The target is a transposase from Cyanophyceae, possibly a single domain of it.

Target sequence: MYSCQQVLVNKNPELIAILTFLCEQSHKLANMGIYYARQLYFKSQKGISKYDLEKVYKHNYHYKVLYSQAAQQILRTVAESFRSYYGLIIAYSEGKISDKLRIPNYIKKGGMATVSYPSQALKLKGYRIIVPLGNTCKRWFCIDSLLIPMPSNLDFLSVKELRILPKNRCFYWEFVYKRSSI

Starting binder: RFILDSDGFSLVFRPNPTLDDLFNIFFNFFYFLRRYFRYRDDDDDRREILSRFLSFMADLFRRFLRDR

All structures and binding outcomes here come from computational prediction, not from measurement.

## Design 1

The template is the best binder so far, at first the starting one. What does F13->L/R35->F do to it?

Result: The pair is predicted to be strongly deleterious. On the binder's second strand, L13 only grazes target I143, which F13 rests against. In the first helix, F35 contacts target T20 and E24 but cannot keep the arginine's salt bridge to E24. Binder R34 takes over that bridge, so the loosened strand packing may matter more.

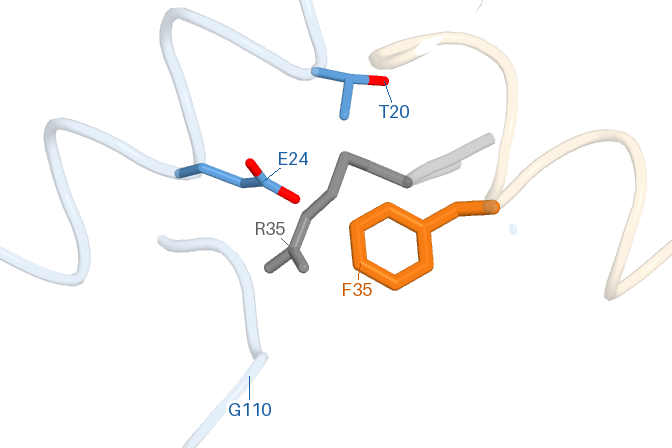
R35->F beside target T20, E24 and G110, with the old side chain gray, the new one orange and target residues blue. Each close-up shows one of several predicted models, with close polar atoms joined by dashes; the text counts only contacts that most of the models share.

## Design 2

How does F29->R/F53->V, one mutation in each helix, compare?

Result: It scores far below the template. R29 forms a salt bridge with target E14 and a hydrogen bond to the F141 backbone, but gives up the phenylalanine's contacts with A17 and I18. V53 still touches target P13. Placing a charge in a largely hydrophobic patch probably costs more than the new bonds return.

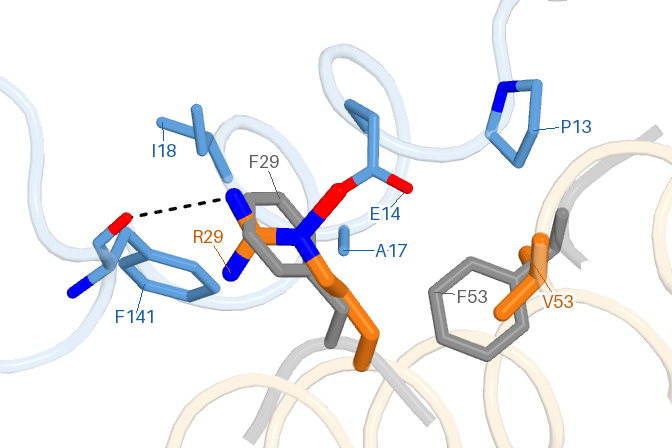
F29->R/F53->V with target P13, E14, A17, I18 and F141.

## Design 3

What follows from R35->V/Y39->R in the first helix?

Result: These mutations are expected to reduce affinity. V35 touches only target T20. R39 keeps the tyrosine's hydrogen bond to the target G110 backbone and its contact with M112, but lets go of T20, E24 and G111. Neither position now bonds to E24, a plausible source of the loss.

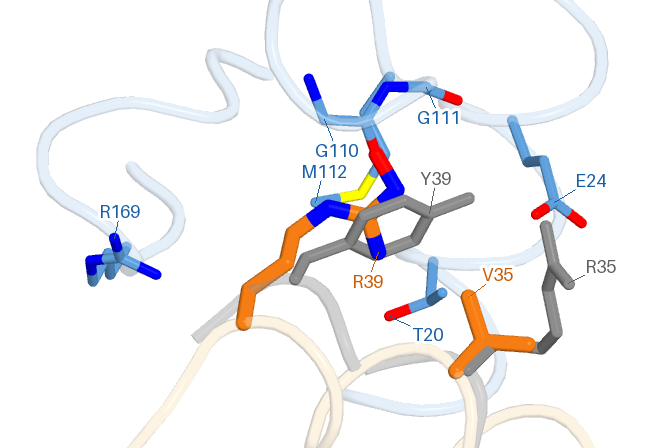
R35->V/Y39->R near target T20, E24, G110 and M112.

## Design 4

Does R14->N/F53->A help or hurt?

Result: It is expected to hurt. In the loop after the second strand, N14 preserves the backbone hydrogen bond to target C142, and A53 still meets target P13. Binder F29, however, slips off target I18 and F141. The smaller A53 may support the neighboring helix less well, though the direct contacts explain little.

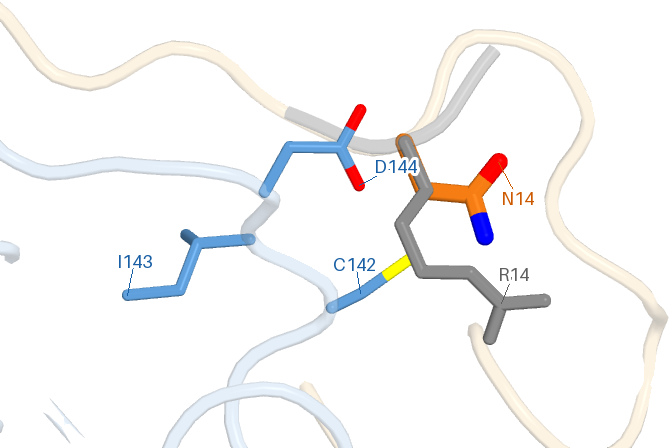
R14->N beside target C142, I143 and D144.

## Design 5

What is the effect of L33->A/F53->L?

Result: The predicted effect is deleterious. L33, in the first helix, lies against target P13 and I16, whereas alanine merely brushes P13 and A17. L53 retains contact with P13. Both side chains shrink, which likely leaves this nonpolar end of the target helix less well covered.

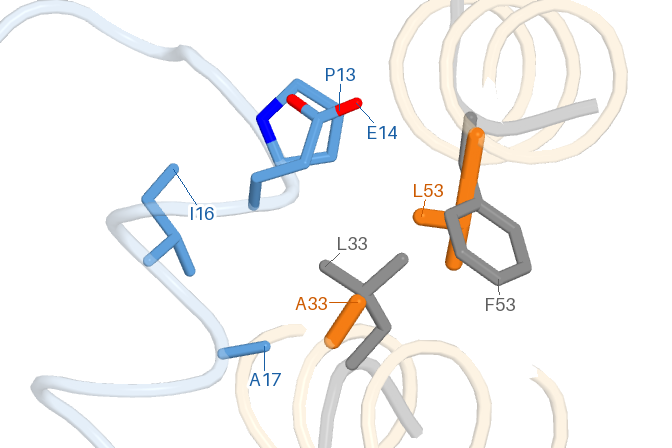
L33->A/F53->L facing target P13, E14, I16 and A17.

## Design 6

How does the binder respond to F9->V/D21->E?

Result: The change is predicted to be neutral. On the second strand, V9 exchanges the ring's contacts with target N12, L15 and L146 for one with I148. In the first helix, E21 touches target C142 as aspartate does. Position 9 apparently accepts a smaller hydrophobic residue.

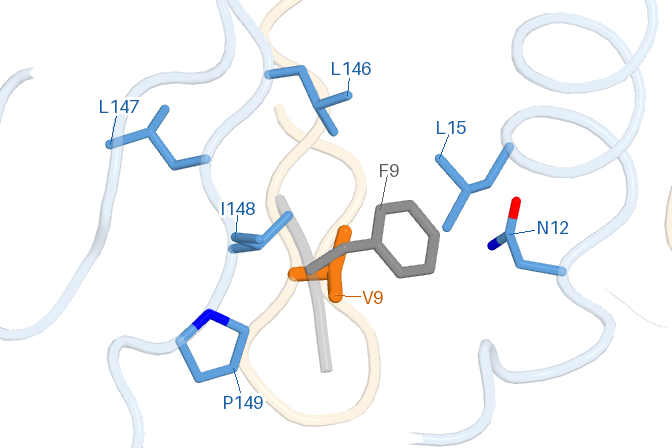
F9->V among target N12, L15, L146 and I148.

## Design 7

Where does Y39->R/F53->Y place the design?

Result: It lands far below the template in predicted binding. R39 forms a salt bridge with target E24 and hydrogen bonds with G110 and R169, but covers less surface than tyrosine. Y53 stays on target P13. The new bonds may not replace a ring's packing, and the added hydroxyl at 53 may also fit poorly.

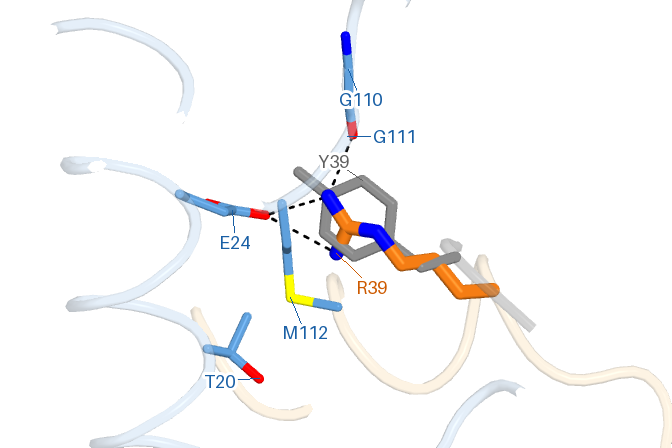
Y39->R with target T20, E24, G110 and M112.

## Design 8

What happens with D21->W/F56->K?

Result: Affinity is expected to fall sharply. Despite its bulk, W21 makes only glancing contact with target C142. In the second helix, K56 replaces the ring's packing against target E14 with a salt bridge. Such an exposed charge pair may be worth little, or the tryptophan may be awkward to accommodate.

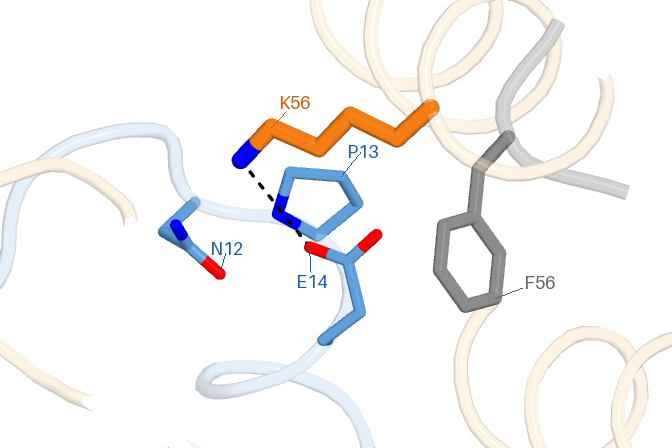
F56->K near target N12, P13 and E14.

## Design 9

How does F13->H/Y39->R fare?

Result: The prediction is strongly deleterious. R39 bonds as in design 7. H13 loses hold of target I143, and the binder strand loses hydrogen bonds from S10 to target R128 and from V12 to the target S145 backbone. Together with design 1, this suggests that F13 steadies the strand pairing, although R39 may share the blame.

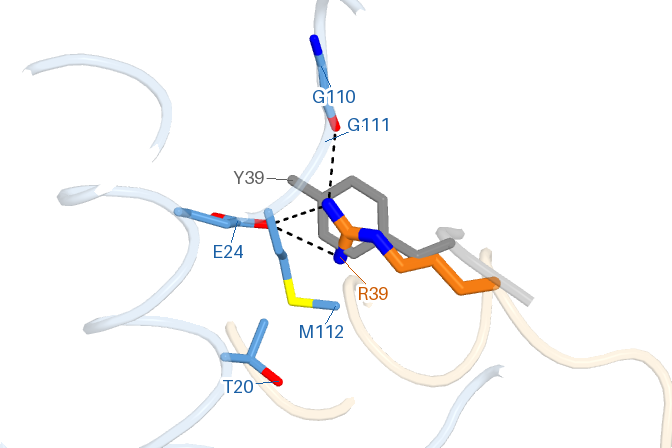
Y39->R alongside target T20, E24, G110 and M112.

## Design 10

What does R14->E/F32->S change?

Result: The design scores about level with the template. E14 of the binder keeps the backbone bond to target C142 and adds contact with I143, though it sits near the like-charged D144. In the first helix, F32 spans target A17, T20, F21, W140 and F141, while serine reaches only A17. The contacts do not explain why so much packing can go at no net cost.

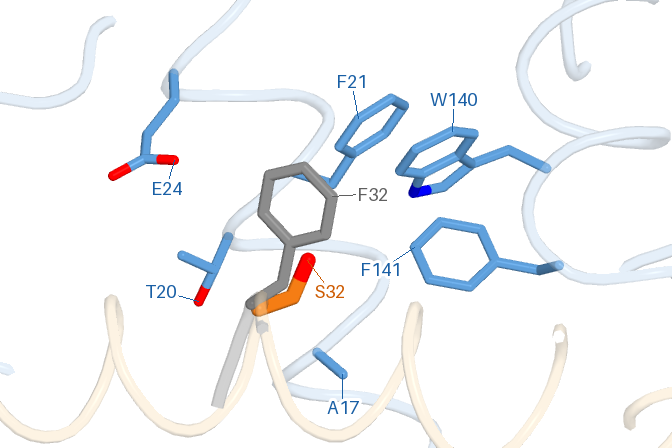
F32->S opposite target A17, T20, F21, W140 and F141.

## Design 11

Is L4->F/I49->G beneficial, neutral or deleterious?

Result: It is predicted to be highly deleterious. On the first strand, F4 contacts target E14 just as leucine does. In the second helix, I49 leans on target K11 and P13, but glycine scarcely reaches P13, and binder L33 also parts from target I16. Glycine probably both leaves a gap and weakens the helix.

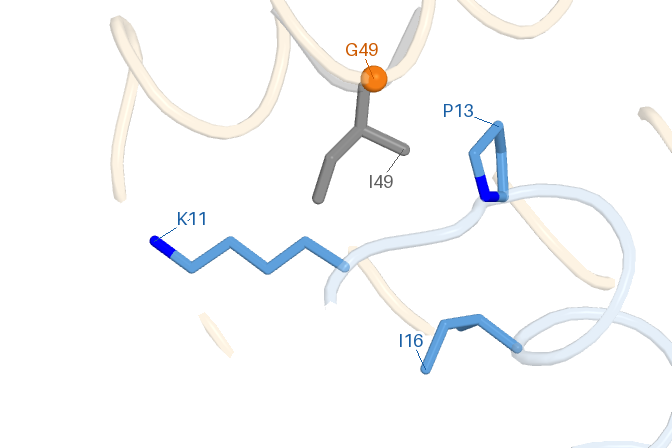
I49->G near target K11, P13 and I16.

## Design 12

What comes of F9->V/F29->V?

Result: No clear change in affinity is expected. V9 again shifts to target I148. V29 loses target I18 but holds E14, A17 and F141. Set against the arginine of design 2, this suggests that position 29 depends more on hydrophobic character than on a ring.

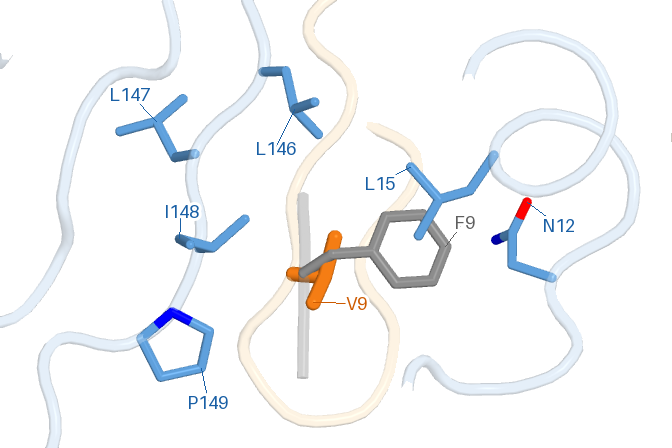
F9->V with target L15, L146, L147 and I148.

## Design 13

How does L33->M/R40->K compare with the template?

Result: It scores below the template. M33 keeps target P13 but loses I16. In the first helix, K40 reproduces the arginine's packing and hydrogen bond with target R169. Since alanine at 33 also loses I16, leucine's branched shape may be the better fit there.

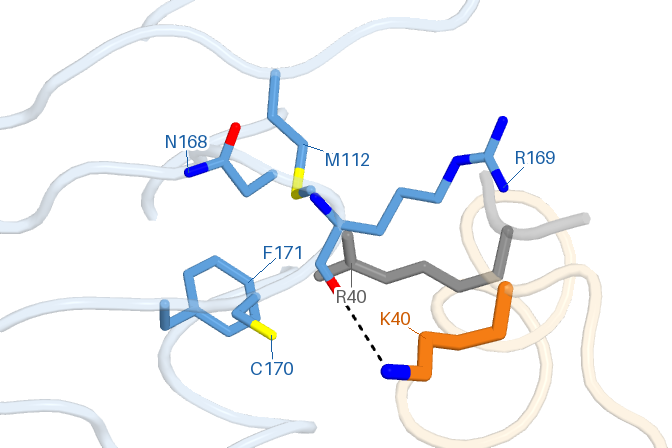
R40->K next to target M112, R169 and F171.

## Design 14

What does Y39->D/D42->L do?

Result: The pair is expected to hurt binding. The short D39 only skims target G110 and R169, abandoning the tyrosine's packing and its hydrogen bonds to E24 and G110. Binder position 42, in the loop between the helices, has no lasting target contact either way, so position 39 is the likelier cause.

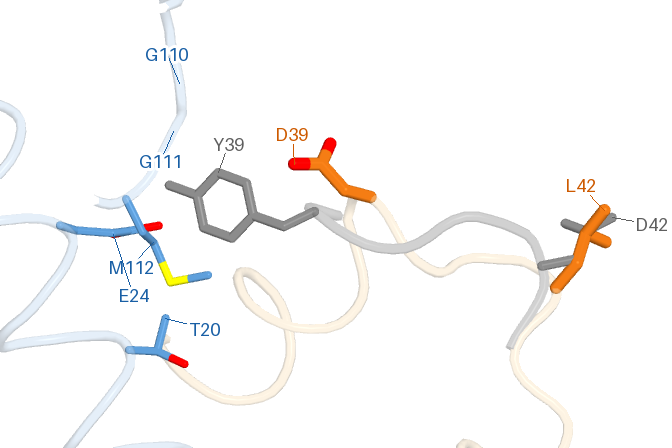
Y39->D/D42->L, with target T20, E24, G110 and M112.

## Design 15

What is the outcome of S10->K/R14->K?

Result: These mutations are expected to enhance affinity, and the design becomes the template. On the second strand, K10 keeps the backbone bond to target L147 and lies along R128, replacing serine's hydrogen bond despite the like charge. K14 keeps its backbone bond to target C142, adding contacts with K138 and I143 and a salt bridge to D144. The lysines' long stems may extend the packing, but their contributions cannot be separated.

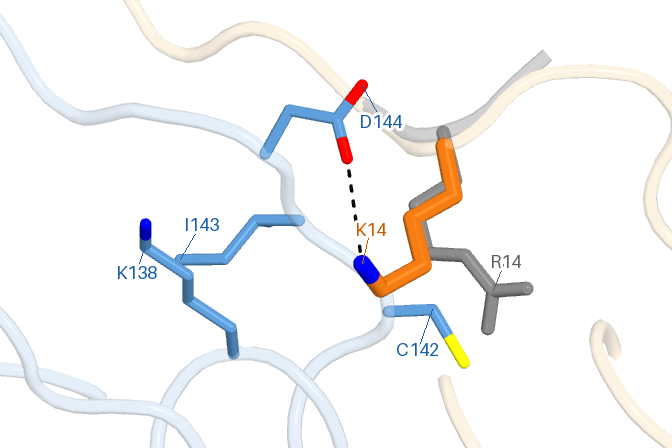
R14->K with target K138, C142, I143 and D144.

## Design 16

How does F9->K/R40->I affect the new template?

Result: A large drop in affinity is predicted. K9 finds no stable partner, leaving target N12, L15 and L146. I40 touches target R169 but cannot hydrogen bond to its backbone, a role binder Y36 picks up. As valine is tolerated at 9, losing hydrophobic character there is a likely cause.

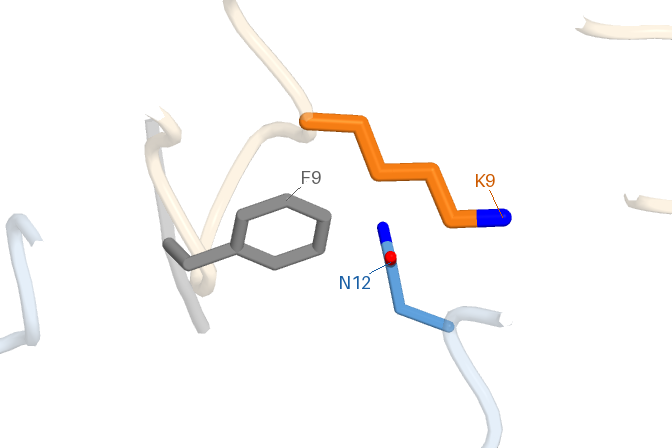
F9->K near target N12, with the old binder laid onto the new pose.

## Design 17

What about I49->M/F56->N in the second helix?

Result: The predicted effect is neutral, so the template stays. M49 keeps target K11 and P13 and also reaches I16. N56 still rests against target E14 and adds a hydrogen bond to it. Unlike the earlier glycine and lysine at these positions, both preserve packing, which may explain the tolerance.

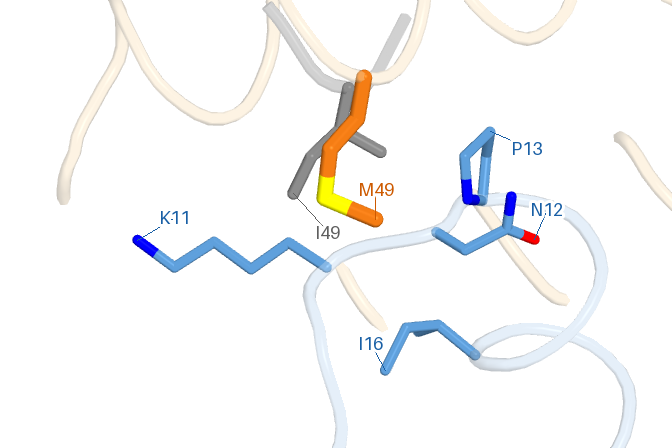
I49->M beside target K11, N12, P13 and I16.

## Design 18

How does F29->M/Y39->W perform?

Result: It is predicted to be beneficial and becomes the template. M29, like valine, holds target E14, A17 and F141 without I18. W39 gives up the hydrogen bonds to target E24 and G110, stays on M112, and settles against P166, R169, C170 and F171. The larger ring's packing plausibly drives the gain, although neither mutation is tested alone.

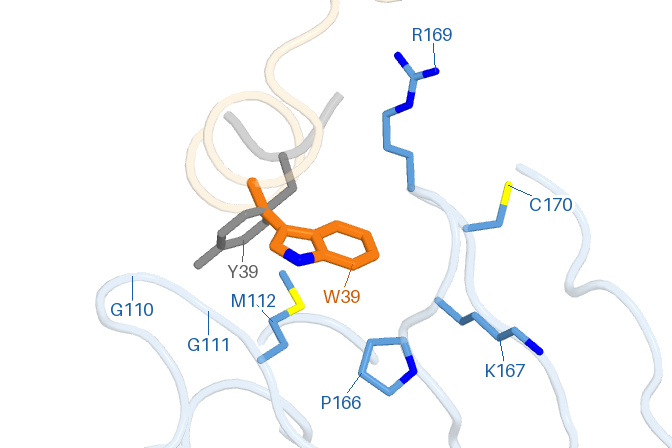
Y39->W with target G110, M112, P166, R169 and C170.

## What the target wants

Design 18 is the best overall, carrying S10->K/R14->K/F29->M/Y39->W, and its interface is predicted with confidence.

Final binder: RFILDSDGFKLVFKPNPTLDDLFNIFFNMFYFLRRYFRWRDDDDDRREILSRFLSFMADLFRRFLRDR

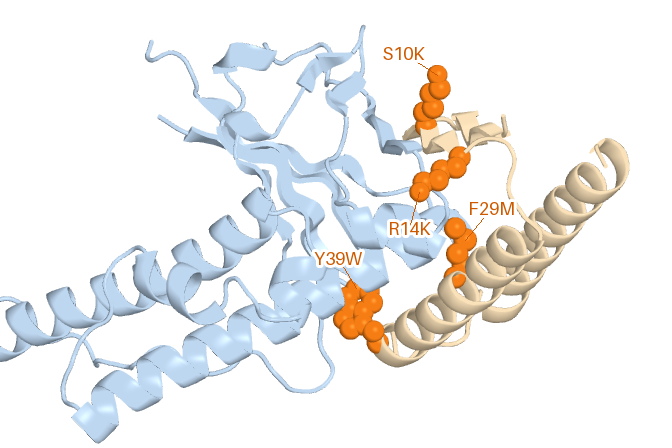
The final complex, with the target pale blue, the binder pale orange and the mutated side chains as orange spheres.

The predictions favor a binder strand that pairs with target C142 to L147, with a hydrophobic residue at binder position 9, phenylalanine at 13, and lysines at 10 and 14. The K14 salt bridge is absent from the final model, so packing may be its more durable contribution.

Against the target helix, they favor a nonpolar residue at binder position 29, leucine at 33, arginine at 35 facing target E24, and isoleucine or methionine at 49. Position 39 does best with a large aromatic, tryptophan reaching target M112 and the P166 to F171 region. R40 and F53 are worth keeping, since every design that replaces either scores lower, while 32 and 56 can accept smaller polar residues.

The predictions argue against charges at binder positions 9, 29 and 39, glycine at 49, and trading packing for a salt bridge. Because every mutation is tested with a partner, these preferences remain inferences.